Shaping a nanobody against an EthD family reductase

The target is an EthD family reductase from the Rhizobium/Agrobacterium group, possibly a single domain of it.

Target sequence: MRLAPGKYFLAAGAIWLAMTGAAFAEVTLNVSYSGNSSSHFDRDYYVRMHLPLVQKSWGSYGFEACSAFFPSDDKVGVVAVAVCKFKDKQSLDNAFNSSATAAVLDDVKNFTDLMPNRTISTPF

Starting nanobody: QVQLQESGGGLVQAGGSLRLSCAASGNTSSIKFMGWYRQAPGKEREFVAAINTDGETVYADSVKGRFTISRDNAKNTVYLQMNSLKPEDTAVYYCASLLYDYWGQGTQVTVSS

Folding the sequences together gives this model.
Amino acid sequence: MRLAPGKYFLAAGAIWLAMTGAAFAEVTLNVSYSGNSSSHFDRDYYVRMHLPLVQKSWGSYGFEACSAFFPSDDKVGVVAVAVCKFKDKQSLDNAFNSSATAAVLDDVKNFTDLMPNRTISTPF
Amino acid sequence: QVQLQESGGGLVQAGGSLRLSCAASGNTSSIKFMGWYRQAPGKEREFVAAINTDGETVYADSVKGRFTISRDNAKNTVYLQMNSLKPEDTAVYYCASLLYDYWGQGTQVTVSS
Repeated sequence: MRLAPGKYFLAAGAIWLAMTGAAFAEVTLNVSYSGNSSSHFDRDYYVRMHLPLVQKSWGSYGFEACSAFFPSDDKVGVVAVAVCKFKDKQSLDNAFNSSATAAVLDDVKNFTDLMPNRTISTPF
Repeated sequence: QVQLQESGGGLVQAGGSLRLSCAASGNTSSIKFMGWYRQAPGKEREFVAAINTDGETVYADSVKGRFTISRDNAKNTVYLQMNSLKPEDTAVYYCASLLYDYWGQGTQVTVSS
């Protein structure tokens, strides 16, 4: 029956379910810091200390990676951006509400006095 | 949507105490880590304190030991107990959801010398 009907793909149906299960909508947590050329933001600490702390804090919650970007012209009103990828929205929500997030939030004072702005986006 | 409403602001003498409340309504399952920010005249908004649903807390250094954040999950309400108040604590205090950028309207706290 697997091939004789031609119209029914029972094995393809099972593969279909596995493929649809793997096609979850990855999400990003975008963290930006508004400021200018006179703002304090320690880029070296952010990349070498803060982002590793983020990995350690959220690594068990479907966290994938964070990358930091620093605008070439800091007169544009943003001094730093991090793009942090998660497996799905539920993973991001669980990670952020975990007890480990307190350490991530407390660490902000070690690299800036700017307030982080957070947005969530899905890939195009 | 989520609506956040602050209360408890006012005028207090230096050294005094004040307790702020923030009640959340609407789809409260989306408000996990909540906290307080403040903005003094002519200054940028700054972080004060935050608390998650499990009671884990974070404080700005300027308020540690003087301010205590707490929450009542059954009432969807977060509290900020402010003790040993100083004139530099004068600001509009905003309740916020840290992840989803929900904000209250703010409540004025004025500490007179």

Numbering runs sequentially along each chain, with no antibody scheme. All structures and outcomes come from comparing computer predictions, not from measurement.

The starting binder sits across helices and strands of the target. Its CDR3 residues Leu98, Leu99 and Tyr100 cover a patch including target Leu92, Phe96, Leu105 and Ile120. CDR1 and CDR2 meet the stretch from target Phe96 to Asp106, while framework Tyr37 and Trp103 rest against target Met115. Each design adds a binder mutation to the baseline, the best design so far.

Problem: What does changing leucine 98 to tyrosine in CDR3 do?

Solution: The design comes out behind in the prediction. The backbone hydrogen bond to target Arg118 survives, but packing against target Phe96 and Leu105 is lost, suggesting that the larger ring fits poorly.

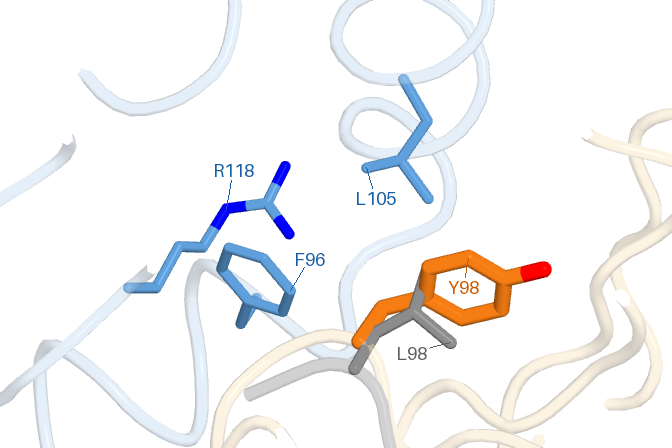
Leucine 98 to tyrosine, with the old side chain gray, the new one orange and target Phe96, Leu105 and Arg118 blue. Dashes in these pictures mark polar contacts in a single prediction; a bond that most other predictions lack is treated as absent in the text.

Problem: How does leucine 99 to lysine, next along CDR3, fare?

Solution: It falls far behind, with no reliable placement of the binder. Leucine lies against target Leu92, Phe96 and Ile120, a hydrophobic patch where a charge is probably costly.

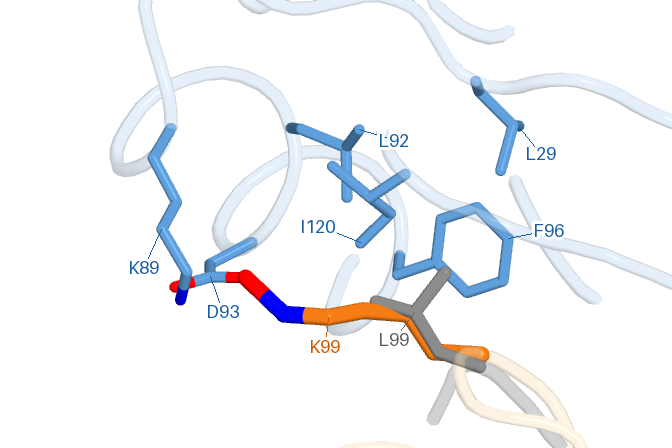
Leucine 99 to lysine, with target Leu92, Phe96 and Ile120.

Problem: What follows from lysine 32 to isoleucine in CDR1?

Solution: This design comes out ahead and becomes the baseline. Lysine touches target Asn97, whereas isoleucine lies against target Asp93 too, and binder Thr53 gains a backbone hydrogen bond to Asn97. A compact, branched side chain may settle better on this helix.

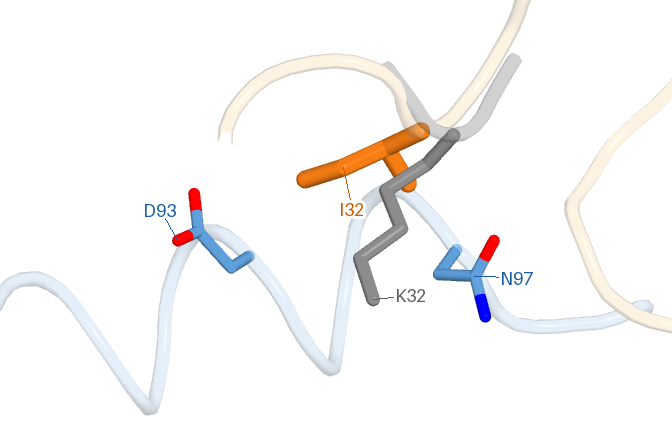
Lysine 32 to isoleucine, with target Asp93 and Asn97.

Problem: What about leucine 98 to proline?

Solution: The prediction puts it far behind and finds no dependable pose. Proline restricts the backbone and lacks an amide hydrogen, which may disturb both the bond to target Arg118 and the packing on target Phe96 and Leu105.

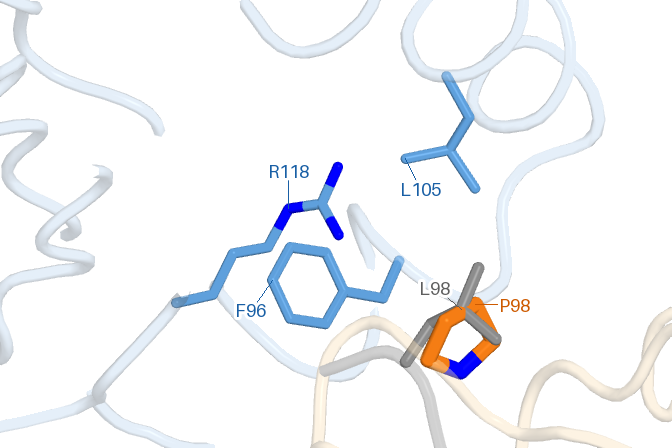
Leucine 98 to proline, with target Phe96, Leu105 and Arg118.

Problem: How does leucine 99 to valine compare?

Solution: It lands far behind, its position on the target uncertain. Valine is hydrophobic but shorter, and may not reach target Leu92, Phe96 and Ile120 as leucine does.

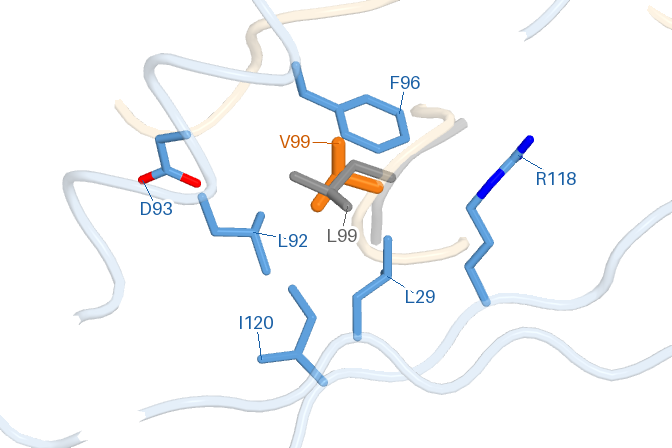
Leucine 99 to valine, with target Leu92, Phe96 and Ile120.

Problem: What happens with aspartate 101 to asparagine in CDR3?

Solution: The design moves ahead, and the mutation is kept. Aspartate only grazes target Arg118, while asparagine hydrogen-bonds to target Asn117. The neutral amide can donate as well as accept hydrogen bonds, which may suit this strand.

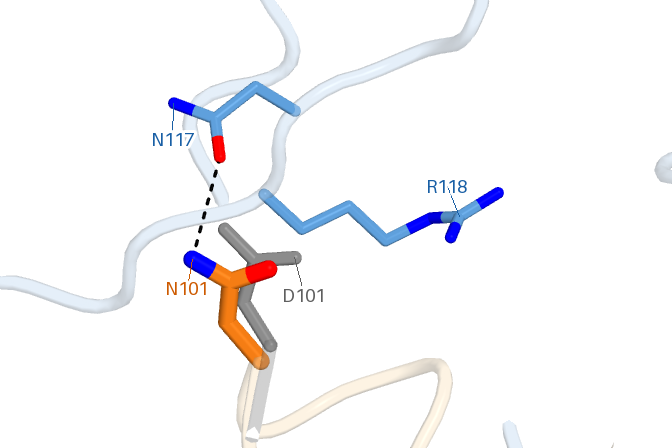
Aspartate 101 to asparagine, with target Asn117 and Arg118.

Problem: Where does phenylalanine 33 to tryptophan in CDR1 leave the design?

Solution: Behind the baseline. Tryptophan keeps the packing on target Phe96, Thr101 and Leu105, adds target Ala102 and hydrogen-bonds to the Phe96 backbone. However, binder Thr53 loses contacts with target Asn97, and binder Tyr100 its packing on target Lys89, so the bulk may displace other parts of the binder.

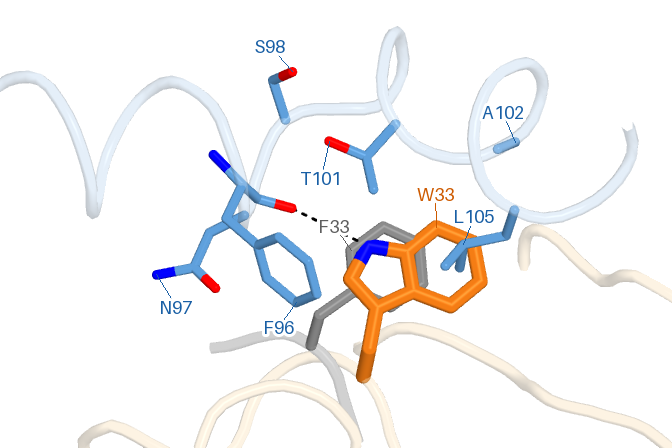
Phenylalanine 33 to tryptophan, with target Phe96, Thr101, Ala102 and Leu105.

Problem: What is the effect of leucine 99 to glycine?

Solution: It comes out far behind, without a trustworthy pose. Glycine offers no side chain to target Leu92, Phe96 and Ile120, and may also loosen the loop.

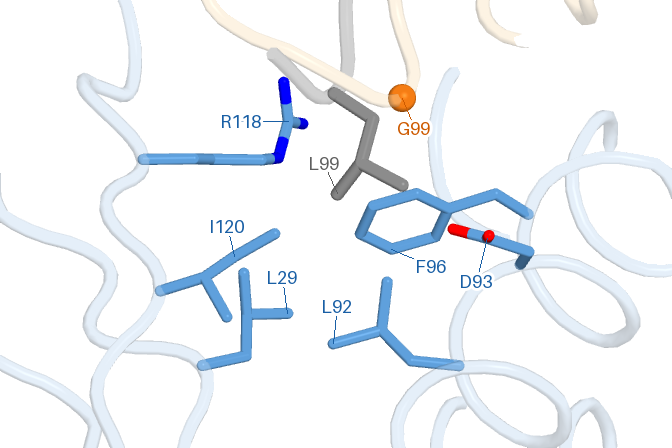
Leucine 99 to glycine, with target Leu92, Phe96 and Ile120.

Problem: And leucine 99 to tyrosine?

Solution: This design finishes far behind. Tyrosine retains leucine's partners and also packs against and hydrogen-bonds to target Asp93, but binder Tyr100 loses those same contacts with Asp93. The new ring seems to compete with its neighbor.

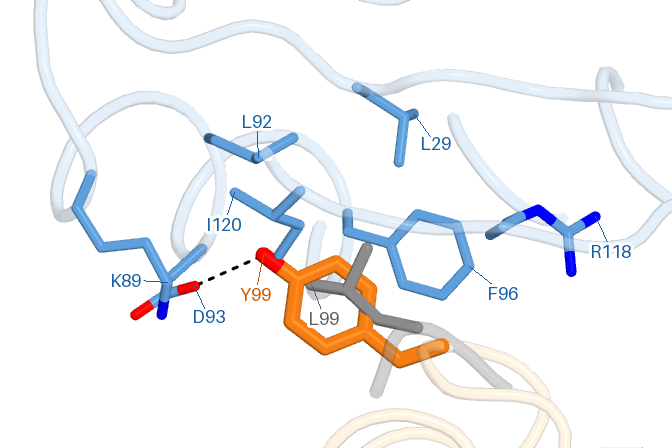
Leucine 99 to tyrosine, with target Leu92, Asp93, Phe96 and Ile120.

Problem: What does asparagine 52 to isoleucine do in CDR2?

Solution: It drops far behind in the prediction. Asparagine hydrogen-bonds to the backbone of target Asn97, which isoleucine's side chain cannot do, and the new residue lies against target Thr101 and Ala102 instead. Binder Thr53 loses its backbone bond to Asn97 too, suggesting that asparagine anchors the loop.

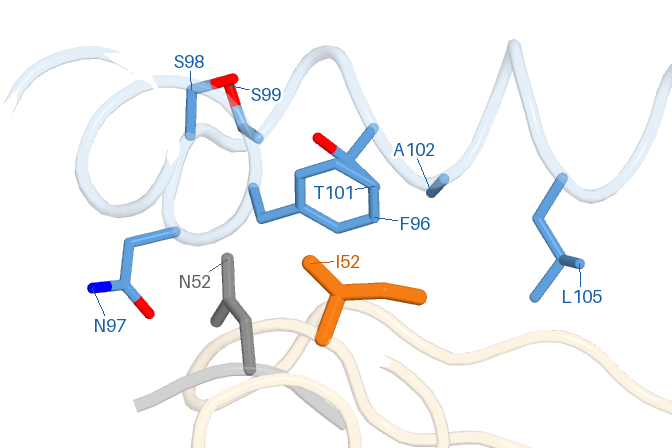
Asparagine 52 to isoleucine, with target Asn97, Thr101 and Ala102.

Problem: How does tyrosine 100 to phenylalanine in CDR3 turn out?

Solution: Far behind the baseline. Without the hydroxyl, the hydrogen bond to target Asp93 goes, and the ring leaves Asp93 and target Lys89 for target Phe96 and Arg118, keeping Ile120. The whole binder shifts and its Tyr37 leaves target Met115, so the hydroxyl probably helps set the pose.

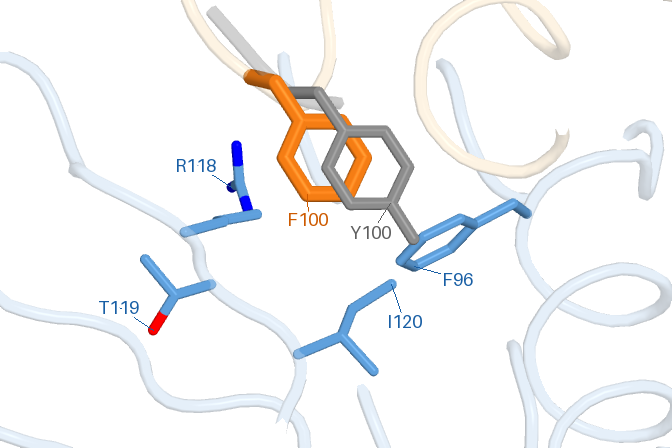
Tyrosine 100 to phenylalanine, with the old binder laid onto the new pose and target Phe96, Arg118 and Ile120.

Problem: What comes of threonine 53 to glutamine in CDR2?

Solution: The design comes out behind. Glutamine keeps the backbone bond and packing with target Asn97 but loses threonine's side-chain hydrogen bond. Binder Asp54 gains a bond to Asn97, apparently without making up the difference.

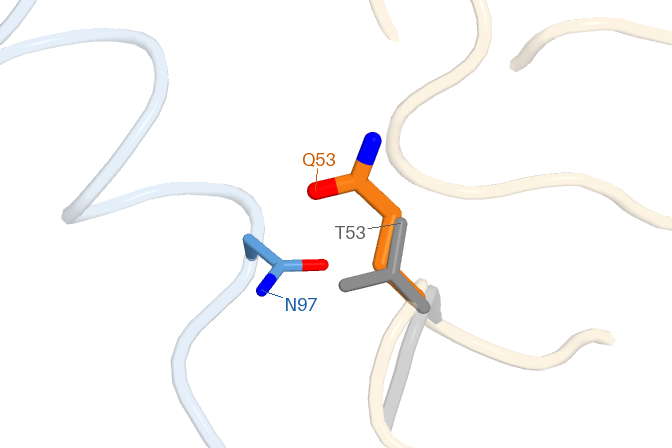
Threonine 53 to glutamine, with target Asn97.

Problem: How does glutamate 56 to aspartate in CDR2 compare?

Solution: The prediction places it ahead, making it the new baseline. Both acidic side chains rest against target Ser99, so the contacts do not explain the gain.

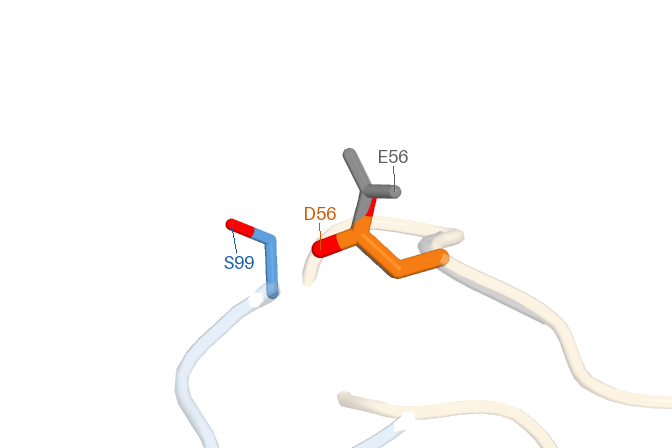
Glutamate 56 to aspartate, with target Ser99.

Problem: What about tyrosine 59 to valine, also in CDR2?

Solution: It comes out about level and is not kept. Either residue only brushes target Asp106, consistent with a peripheral position.

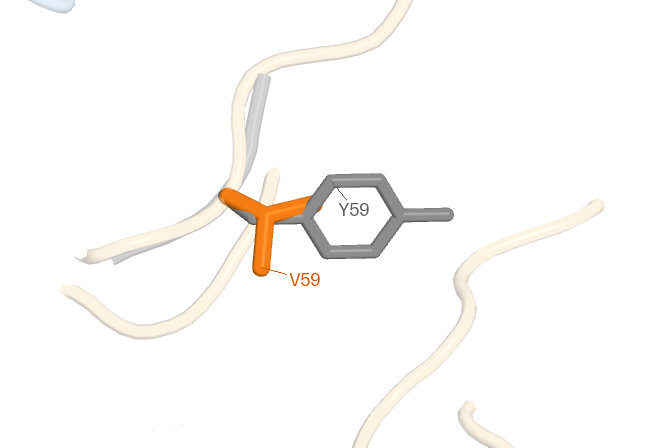
Tyrosine 59 to valine, with no target residue close enough to draw.

Problem: Where does leucine 99 to methionine land?

Solution: It lands behind. Methionine still touches target Leu92, Phe96 and Ile120, but binder Tyr100 no longer packs on target Asp93. The flexible, unbranched chain may fill the site less snugly.

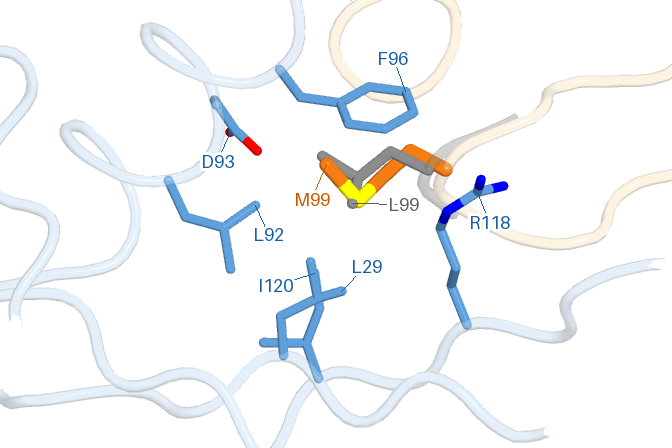
Leucine 99 to methionine, with target Leu92, Phe96 and Ile120.

Problem: What follows from threonine 53 to alanine?

Solution: The design falls behind. Of its contacts with target Asn97, only the backbone bond remains. Since glutamine also loses the side-chain bond, threonine's short hydroxyl-bearing side chain is the likely advantage.

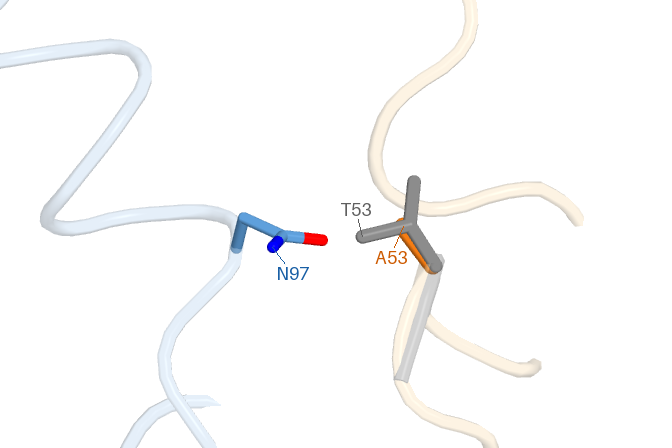
Threonine 53 to alanine, with target Asn97.

Problem: How does leucine 99 to phenylalanine fare?

Solution: It too comes out behind. The ring keeps target Phe96 but trades target Leu92 and Ile120 for Thr101, Leu105 and Arg118, while binder Leu98 loses Phe96. It appears to intrude on its neighbor's space.

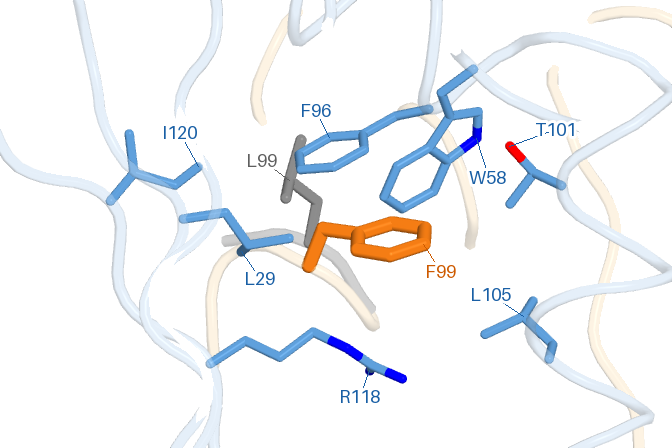
Leucine 99 to phenylalanine, with target Phe96, Thr101, Leu105 and Arg118.

Problem: What does phenylalanine 33 to lysine do?

Solution: The prediction puts it behind. Lysine keeps target Phe96 and Thr101, touches target Asn97 and hydrogen-bonds to the backbone of target Ser98. Both it and binder Leu98 lose target Leu105, so a charge may unsettle this hydrophobic area.

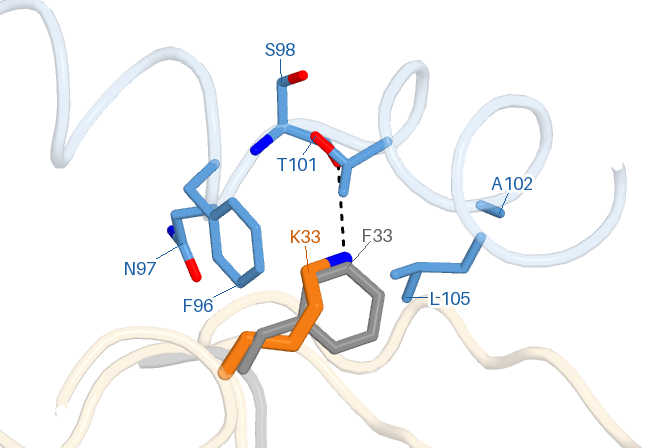
Phenylalanine 33 to lysine, with target Phe96, Ser98, Thr101 and Leu105.

Problem: And phenylalanine 33 to leucine?

Solution: It finishes roughly even, and the baseline stands. Leucine packs only on target Phe96, and binder Asp61 loses a salt bridge to target Lys109, with little apparent cost. A moderately sized hydrophobic residue may be enough here.

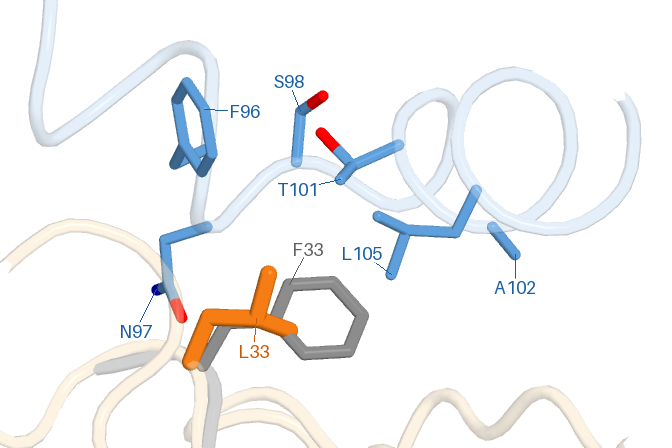
Phenylalanine 33 to leucine, with target Phe96, Thr101 and Leu105.

The best design combines lysine 32 to isoleucine, glutamate 56 to aspartate and aspartate 101 to asparagine. It comes out far ahead of the start, with a confidently predicted interface, though whether it really binds is unknown.

Final nanobody: QVQLQESGGGLVQAGGSLRLSCAASGNTSSIIFMGWYRQAPGKEREFVAAINTDGDTVYADSVKGRFTISRDNAKNTVYLQMNSLKPEDTAVYYCASLLYNYWGQGTQVTVSS

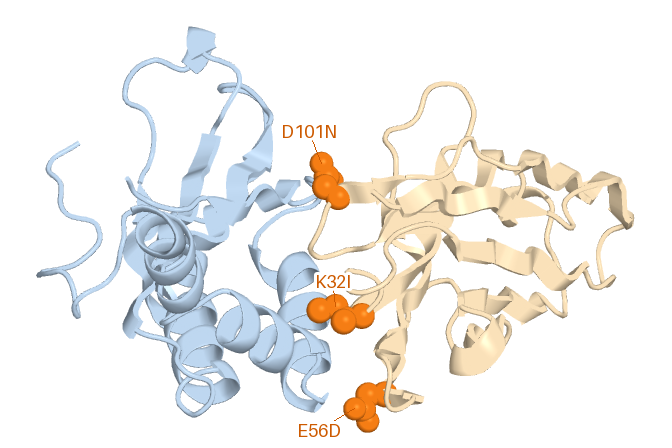
The final complex, with the target pale blue, the binder pale orange and the side chains that differ from the start as orange spheres.

The predictions favor a closely fitted hydrophobic center around target Phe96. Binder positions 98 and 99 both prefer leucine to every replacement tried, with Leu99 covering target Leu92, Phe96 and Ile120. Position 33 accepts phenylalanine or leucine, and position 32 does better with isoleucine than lysine.

Around that center, the predictions favor well-placed polar groups on the binder: the Tyr100 hydroxyl toward target Lys89 and Asp93, Asn52 and Thr53 at target Asn97, Asn101 at target Asn117, and the shorter acid, Asp56, beside target Ser99. They argue against lysine or larger rings in the center, shrinking Leu99, proline at 98, and removing the hydrogen-bonding groups at 52, 53 or 100. A new contact may be no gain when it costs a neighbor its own.